# A helical minibinder against an aryl-sulfate sulfotransferase

The surface covered by the binder is a largely helical face of the aryl-sulfate sulfotransferase from an Acetobacteraceae bacterium, where a hydrophobic patch is bordered by charged residues and loops. The binder, a 79-residue miniprotein, lays two helices across it.

Target sequence: MPFSKKKGGNASHLQKRSLSISGHATSIALEKEFWDILESAAQRKKIALSKFISNIDSHQREGRPLTSTLRLKALEEAFLSANKHTSLGKYES

Starting binder: MSEEEDKEIIEIIKDEIRFGRKLLNKAIKQSSSGSGSTTKKVIKIAKLFIKSQKATIKDILKARGKGEEEEEEEEEEED

This is the structural model for those sequences.
Amino acid sequence: MPFSKKKGGNASHLQKRSLSISGHATSIALEKEFWDILESAAQRKKIALSKFISNIDSHQREGRPLTSTLRLKALEEAFLSANKHTSLGKYES
Amino acid sequence: MSEEEDKEIIEIIKDEIRFGRKLLNKAIKQSSSGSGSTTKKVIKIAKLFIKSQKATIKDILKARGKGEEEEEEEEEEED
Repeated sequence: MPFSKKKGGNASHLQKRSLSISGHATSIALEKEFWDILESAAQRKKIALSKFISNIDSHQREGRPLTSTLRLKALEEAFLSANKHTSLGKYES
Repeated sequence: MSEEEDKEIIEIIKDEIRFGRKLLNKAIKQSSSGSGSTTKKVIKIAKLFIKSQKATIKDILKARGKGEEEEEEEEEEED
């Protein structure tokens, strides 16, 4: 189904996924751009996306929204990926 | 959740927005230096991150039923 604006038409395309997180089906809504980054990061670590997210969830502070933590992780991964492919990494050494 | 815990979570997210703006500024400088496509992806992601985390703060505030006027656009810091 092409996007039917279930949640609000102004947001970037939120994609809801139901994932098994620590044995519980959990519904997570994130922008496609963050999903893509998290999937790529999980592939680099050679683990399933649900396992990658479970690890993040188990280490985050109580009370914090999981989506907020996932967006931060994705930003960090994007920045690290860009630095590893550029002379920025040499800059830090 | 208690009001104090919500305030602590909001402050953490604000700090992360500040971090995201620093990364955005860094990526913009790199783009001006001519390292193009990878840096442009970081710019796009950082902008989306800031927007989405601000929306998360608004959601926390709305769930409490308080005034929702505390959407902070943390402009770039004045050094």

All structures and outcomes here reflect a computer model's reading of the interface, and none is an experimental measurement.

At the outset, the binder's first helix runs from the target's Arg61–Arg64 loop to its Phe79, while the second lies against target residues including Glu33, Phe34, Arg71 and Leu75. Each variant changes the binder and is compared with the reference, the best design up to that point.

## The hydrophobic patch and its rim

With F49N, predicted affinity falls sharply. The binder's Phe49 lies among the target's Phe34, Arg71, Leu72 and Leu75, whereas asparagine reaches only Arg71 and Leu75. The binder's Gln53 also loses a hydrogen bond to target Ser68. A small amide is probably a poor filling for this mostly nonpolar site.

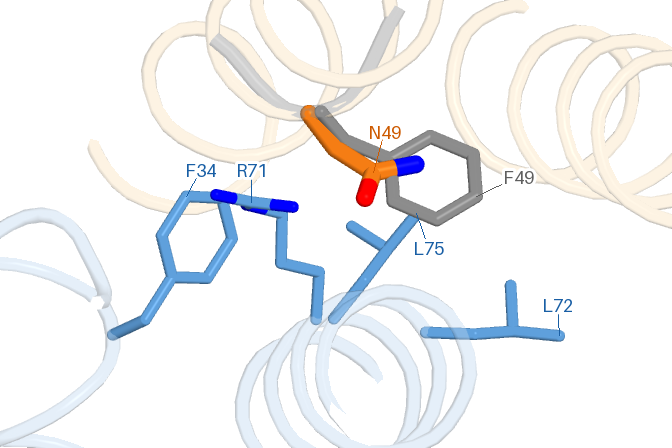
F49N beside target Phe34, Arg71, Leu72 and Leu75, with the old side chain gray, the new one orange and target residues blue. Throughout, dashed lines are the polar contacts of just the one model drawn; only those that persist from model to model count as bonds in the text.

Together, K22R and Q30A outperform the starting design in silico. Neither original residue has a steady contact. Arg22 now grazes the target's Tyr91, Ala30 brushes its Thr86 and Leu88, and the binder's Phe19 gains contact with Tyr91. Closer engagement of the target's C-terminal loop may explain the gain, though neither change can be credited alone. Both are carried forward in the new reference.

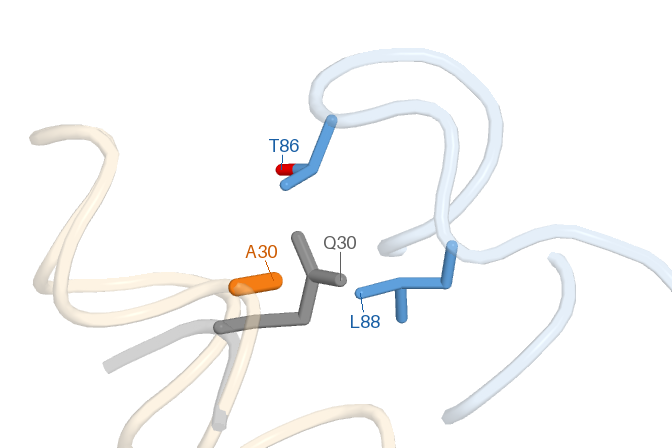
Q30A near target Thr86 and Leu88.

The pairing of K26G with L48Y is predicted to be damaging. Tyr48 keeps the leucine's contacts with target Glu31, Glu33 and Phe34 and adds a hydrogen bond to His13. Glycine, however, gives up the lysine's contact with target Phe79, and the binder's Phe19 leaves Tyr91. Glycine also tends to destabilize helices, but either change could be responsible.

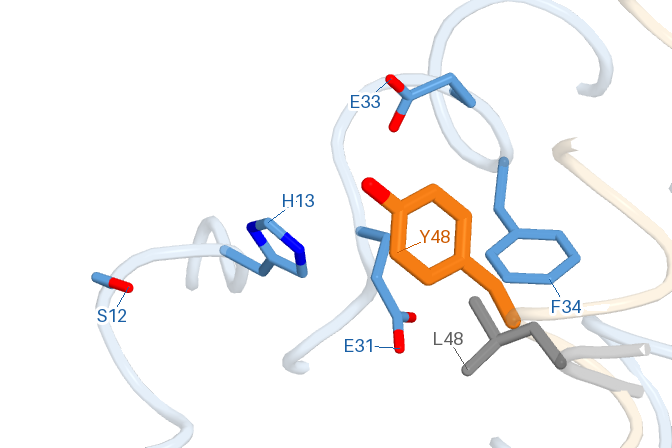
L48Y with target Ser12, His13, Glu31, Glu33 and Phe34.

A variant combining L48M and F49W is far inferior by the score. Met48 loses target Phe34, while Trp49 retains the phenylalanine's partners and hydrogen-bonds to the backbone of target Arg71. Elsewhere, the binder's Gln53 loses its bond to the Ser68 backbone and its Phe19 parts from Tyr91. The larger ring may displace its neighbours, although its effect cannot be separated from the methionine's.

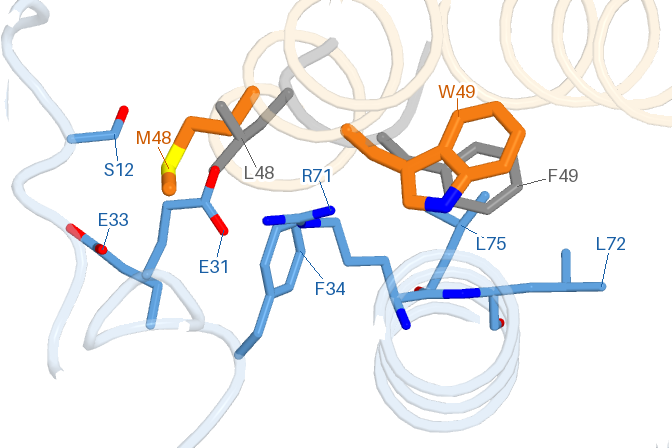
L48M and F49W among target Glu31, Glu33, Phe34, Arg71, Leu72 and Leu75.

## Along the second helix

Predicted affinity decreases when V42T and A46R are introduced together. Threonine loses the valine's contact with target Phe79, and Arg46 only skims Leu75 and Phe79, where alanine skimmed Leu75. The binder shifts, and its Phe19, Lys26 and Thr38 separate from target Leu72, Phe79 and Ala82, respectively. Both changes bring polarity to a hydrophobic surface, a plausible cause of the loss.

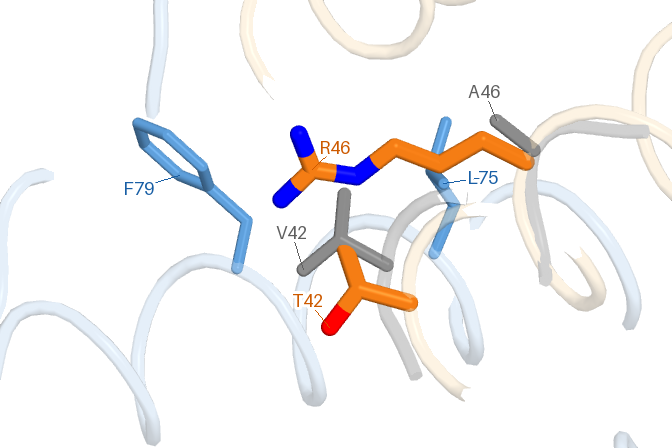
V42T and A46R near target Leu75 and Phe79, with the old binder superimposed on the new pose.

A46W, made alone, underperforms by a wide margin in silico. Despite its size, tryptophan makes only the same marginal contact with target Leu75 as alanine. The binder's Ala27 gains target Phe79, while its Lys44 loses contact with Glu33. These small differences hardly explain the outcome, though position 46 may simply lack room for a large side chain.

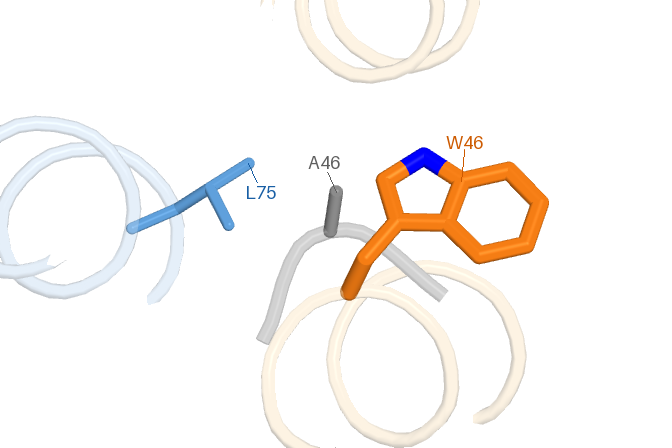
A46W beside target Leu75.

Shortening a side chain through Q53N is predicted to be damaging. The binder's glutamine hydrogen-bonds to both the backbone and side chain of target Ser68. Asparagine, one methylene shorter, makes neither bond, which suggests that reach matters. Contacts appear with target Ala78, Glu92 and Ser93, but the binder's Glu8 loses its salt bridge to Arg61 and its Ile9 leaves Gly63.

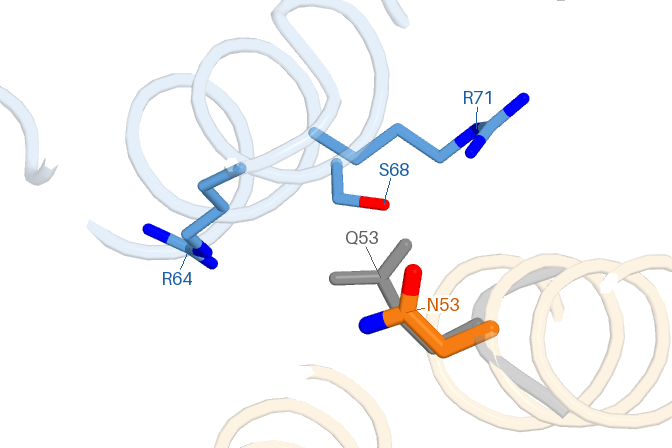
Q53N near target Arg64, Ser68 and Arg71.

S37A is predicted to be tolerated, scoring about level with the reference. Neither serine nor alanine makes a steady target contact, so the hydroxyl appears to contribute little to the interface. The change is not retained.

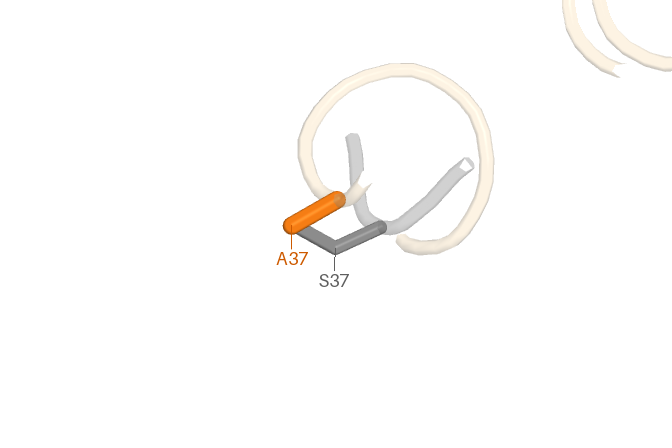
S37A, with no target residue close enough to be drawn.

## The first helix

Predicted affinity falls with I13Y. Isoleucine lies at the edge of contact with target Ser68, and tyrosine adds only a glancing approach to Pro65. The binder's Glu16 gains a hydrogen bond to Ser68 but leaves Leu72, and its Phe19 gains Glu92 and Ser93. The binder's Glu8 and Ile9 again lose Arg61 and Gly63, so the ring may be prying this end of the helix from the target loop.

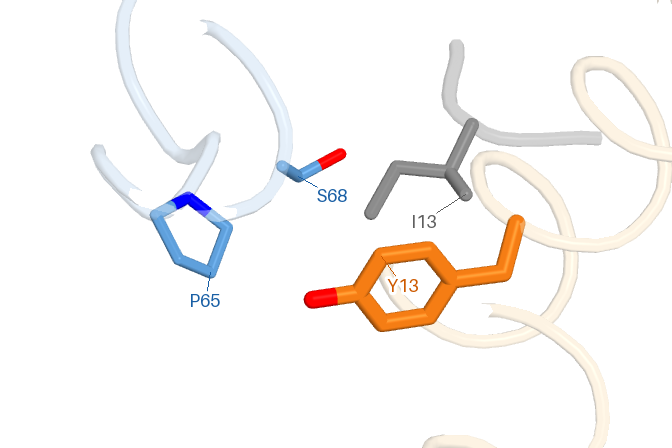
I13Y next to target Pro65 and Ser68.

The variant carrying I12F and L48Y is inferior by the score. Phe12 makes firmer contact with target Arg64 than isoleucine does, while Tyr48 keeps Glu33 and Phe34 but loses Glu31. Hydrogen bonds form to target Ser68 and Arg71, yet the salt bridges from binder Glu8 to Arg61 and from Glu16 to Arg64 both break. Losing these charge pairs may outweigh the gains, though neither change is isolated.

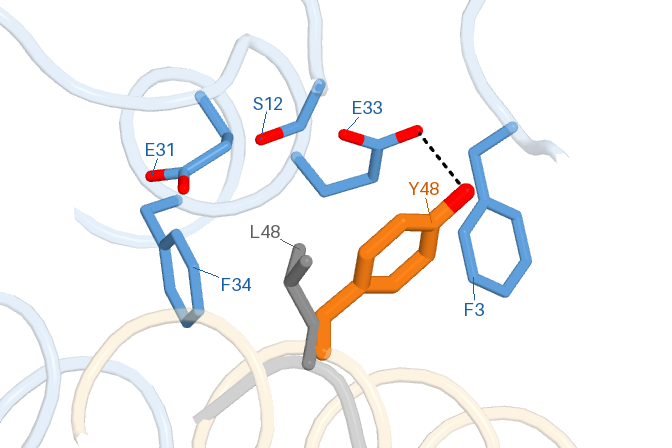
L48Y with target Phe3, Ser12, Glu31, Glu33 and Phe34.

L23E together with K26L underperforms in silico. Glu23 keeps target Phe79 but loses the leucine's contact with Leu75, and Leu26 fails to replace the lysine's contact with Phe79. A carboxylate beside these nonpolar residues is probably costly, although the change at position 26 may contribute.

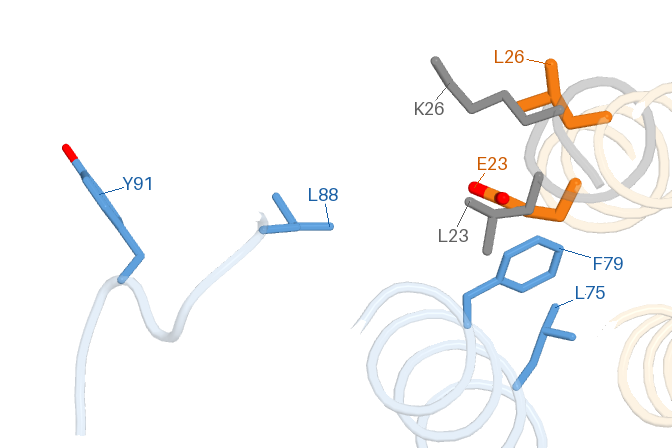
L23E and K26L near target Leu75, Phe79, Leu88 and Tyr91.

## Around Ala78 and Glu33

With V42F, predicted affinity increases. Valine reaches only the target's Phe79, whereas phenylalanine spans Leu75, Ala78 and Phe79, plausibly filling the space left above the small alanine. The binder's Thr38 gains target His85 and its Phe19 gains Glu92. The improvement comes despite lost contacts from binder Phe19 to Leu72, Lys26 to Phe79 and Phe49 to Phe34. This variant becomes the reference.

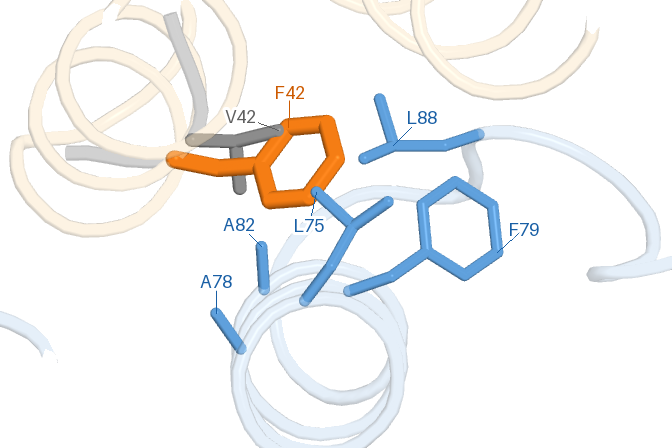
V42F among target Leu75, Ala78, Phe79, Ala82 and Leu88.

Combining M1Y with I45F is predicted to be severely damaging. Tyr1 loses the methionine's contact with target Gly63. Phe45 keeps the isoleucine's partners, target Glu33, Ile37, Leu75 and Ala78, and adds Phe34 and Ala74. The contacts do not account for so large a drop. Crowding at position 45 is possible, but neither change is tested alone.

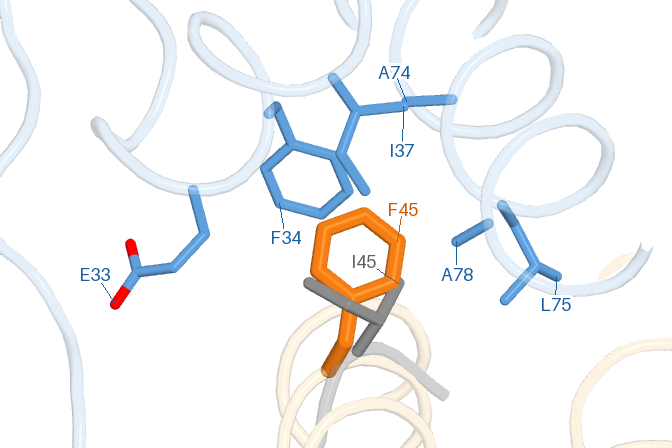
I45F among target Glu33, Phe34, Ile37, Ala74, Leu75 and Ala78.

K51R leaves predicted affinity essentially unchanged. Lysine has no steady partner, while arginine keeps the positive charge and reaches target Asn10. This peripheral contact apparently adds little, and the reference keeps its lysine.

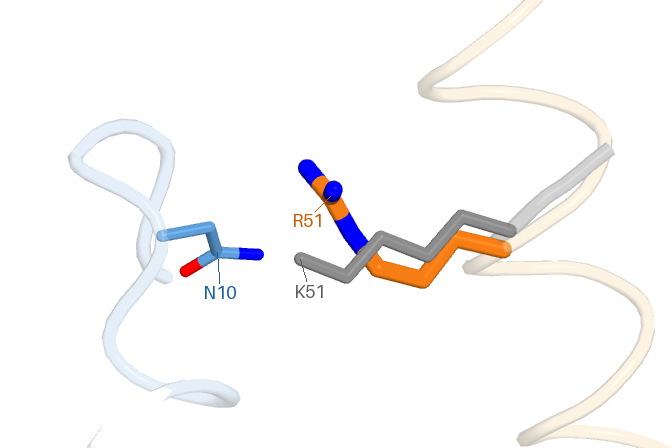
K51R beside target Asn10.

## The Arg61 loop and the helical face

The single change I9W is inferior by the score. Isoleucine rests against target Arg61, Gly63 and Arg64. Tryptophan keeps the latter two but loses Arg61, and the binder's Met1 leaves Gly63. Although the binder's Thr39 gains a hydrogen bond to Thr86 and its Phe49 regains Phe34, the loop seems to accommodate the compact side chain better.

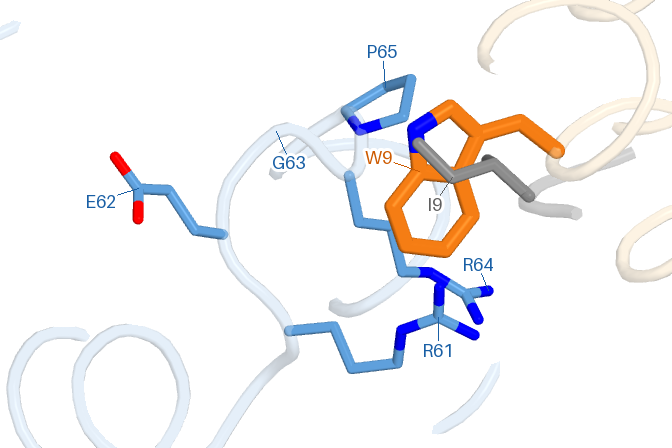
I9W against the target loop from Arg61 to Pro65.

Predicted affinity decreases with L23K. In this reference the leucine bridges target Leu75, Phe79 and Tyr91, of which lysine keeps only Phe79. The binder's Phe19 also trades Tyr91 and Glu92 for Leu75. Since both glutamate and lysine lose Leu75, position 23 appears to need a hydrophobic side chain.

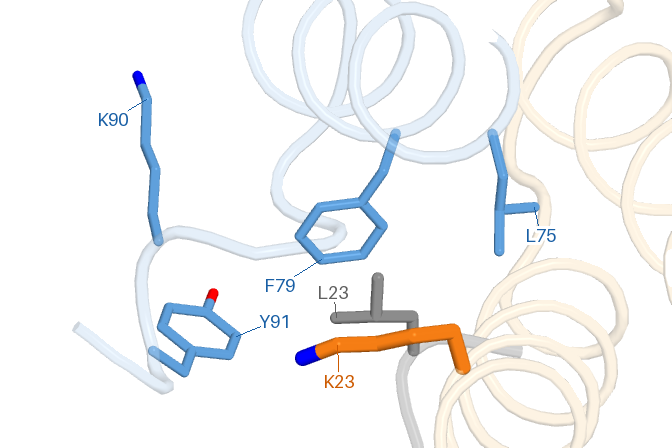
L23K near target Leu75, Phe79, Lys90 and Tyr91.

L48F paired with Q53N underperforms heavily in silico. Phe48 holds target Phe34 but loses Glu31 and Glu33, and Asn53 again forfeits the hydrogen bonds to Ser68. The binder's Met1 and Ile9 also lose target Gly63 and Arg64, respectively. Q53N alone is unfavorable in an earlier reference, so it probably explains part of this larger decline.

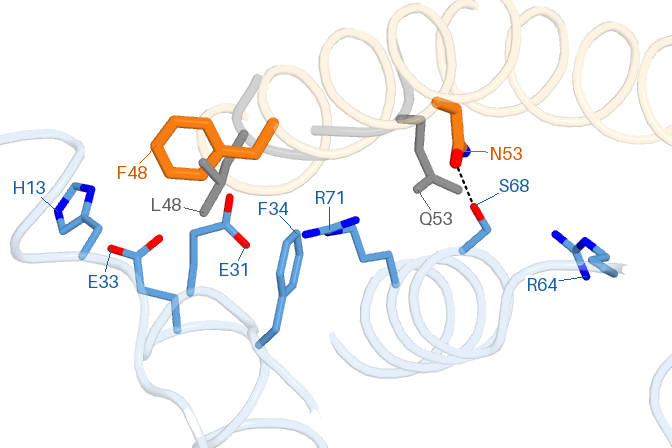
L48F and Q53N with target Glu31, Glu33, Phe34, Ser68 and Arg71.

## The interface as a whole

The best design overall carries K22R, Q30A and V42F. It is far superior to the start by the score, and its interface is predicted with confidence.

Final binder: MSEEEDKEIIEIIKDEIRFGRRLLNKAIKASSSGSGSTTKKFIKIAKLFIKSQKATIKDILKARGKGEEEEEEEEEEED

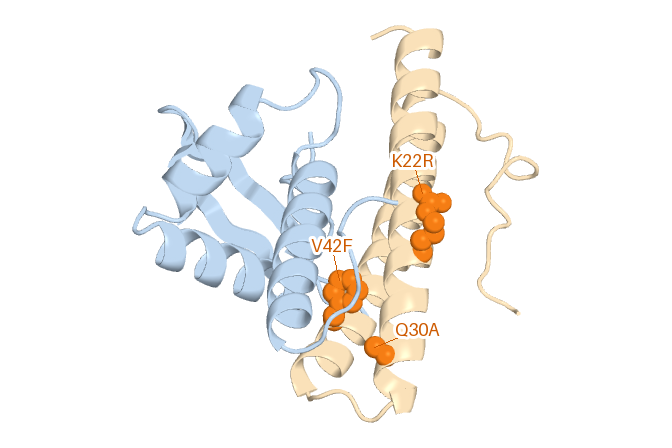
The final complex, with the target pale blue, the binder pale orange and side chains that differ from the start as orange spheres.

The predictions favor a hydrophobic cluster around the target's Leu75, formed by binder Leu23, Phe42, Ile45 and Phe49. Position 42 benefits from an aromatic ring that covers Ala78 and Phe79 as well. Beside the cluster, binder Leu48 lies across target Glu31, Glu33 and Phe34, and no variant replacing it improves, although each includes a second change. Arg22 and Ala30 are favored as a pair, with binder Phe19 resting on the target's C-terminal loop.

At the polar margin, the predictions favor a glutamine at binder position 53, long enough to bond to target Ser68. The preferred design also keeps Ser52 and Thr56 hydrogen-bonded to target Glu31 and Arg71, Glu8 and Glu16 paired with Arg61 and Arg64, and a compact Ile9 against that loop.

The predictions disfavor charge at position 23, a small polar residue at 49, a shorter amide at 53, and bulky replacements at 9, 13 and 46. Extra contacts are not enough in themselves, especially when they come at the expense of the hydrophobic cluster or the polar links around it.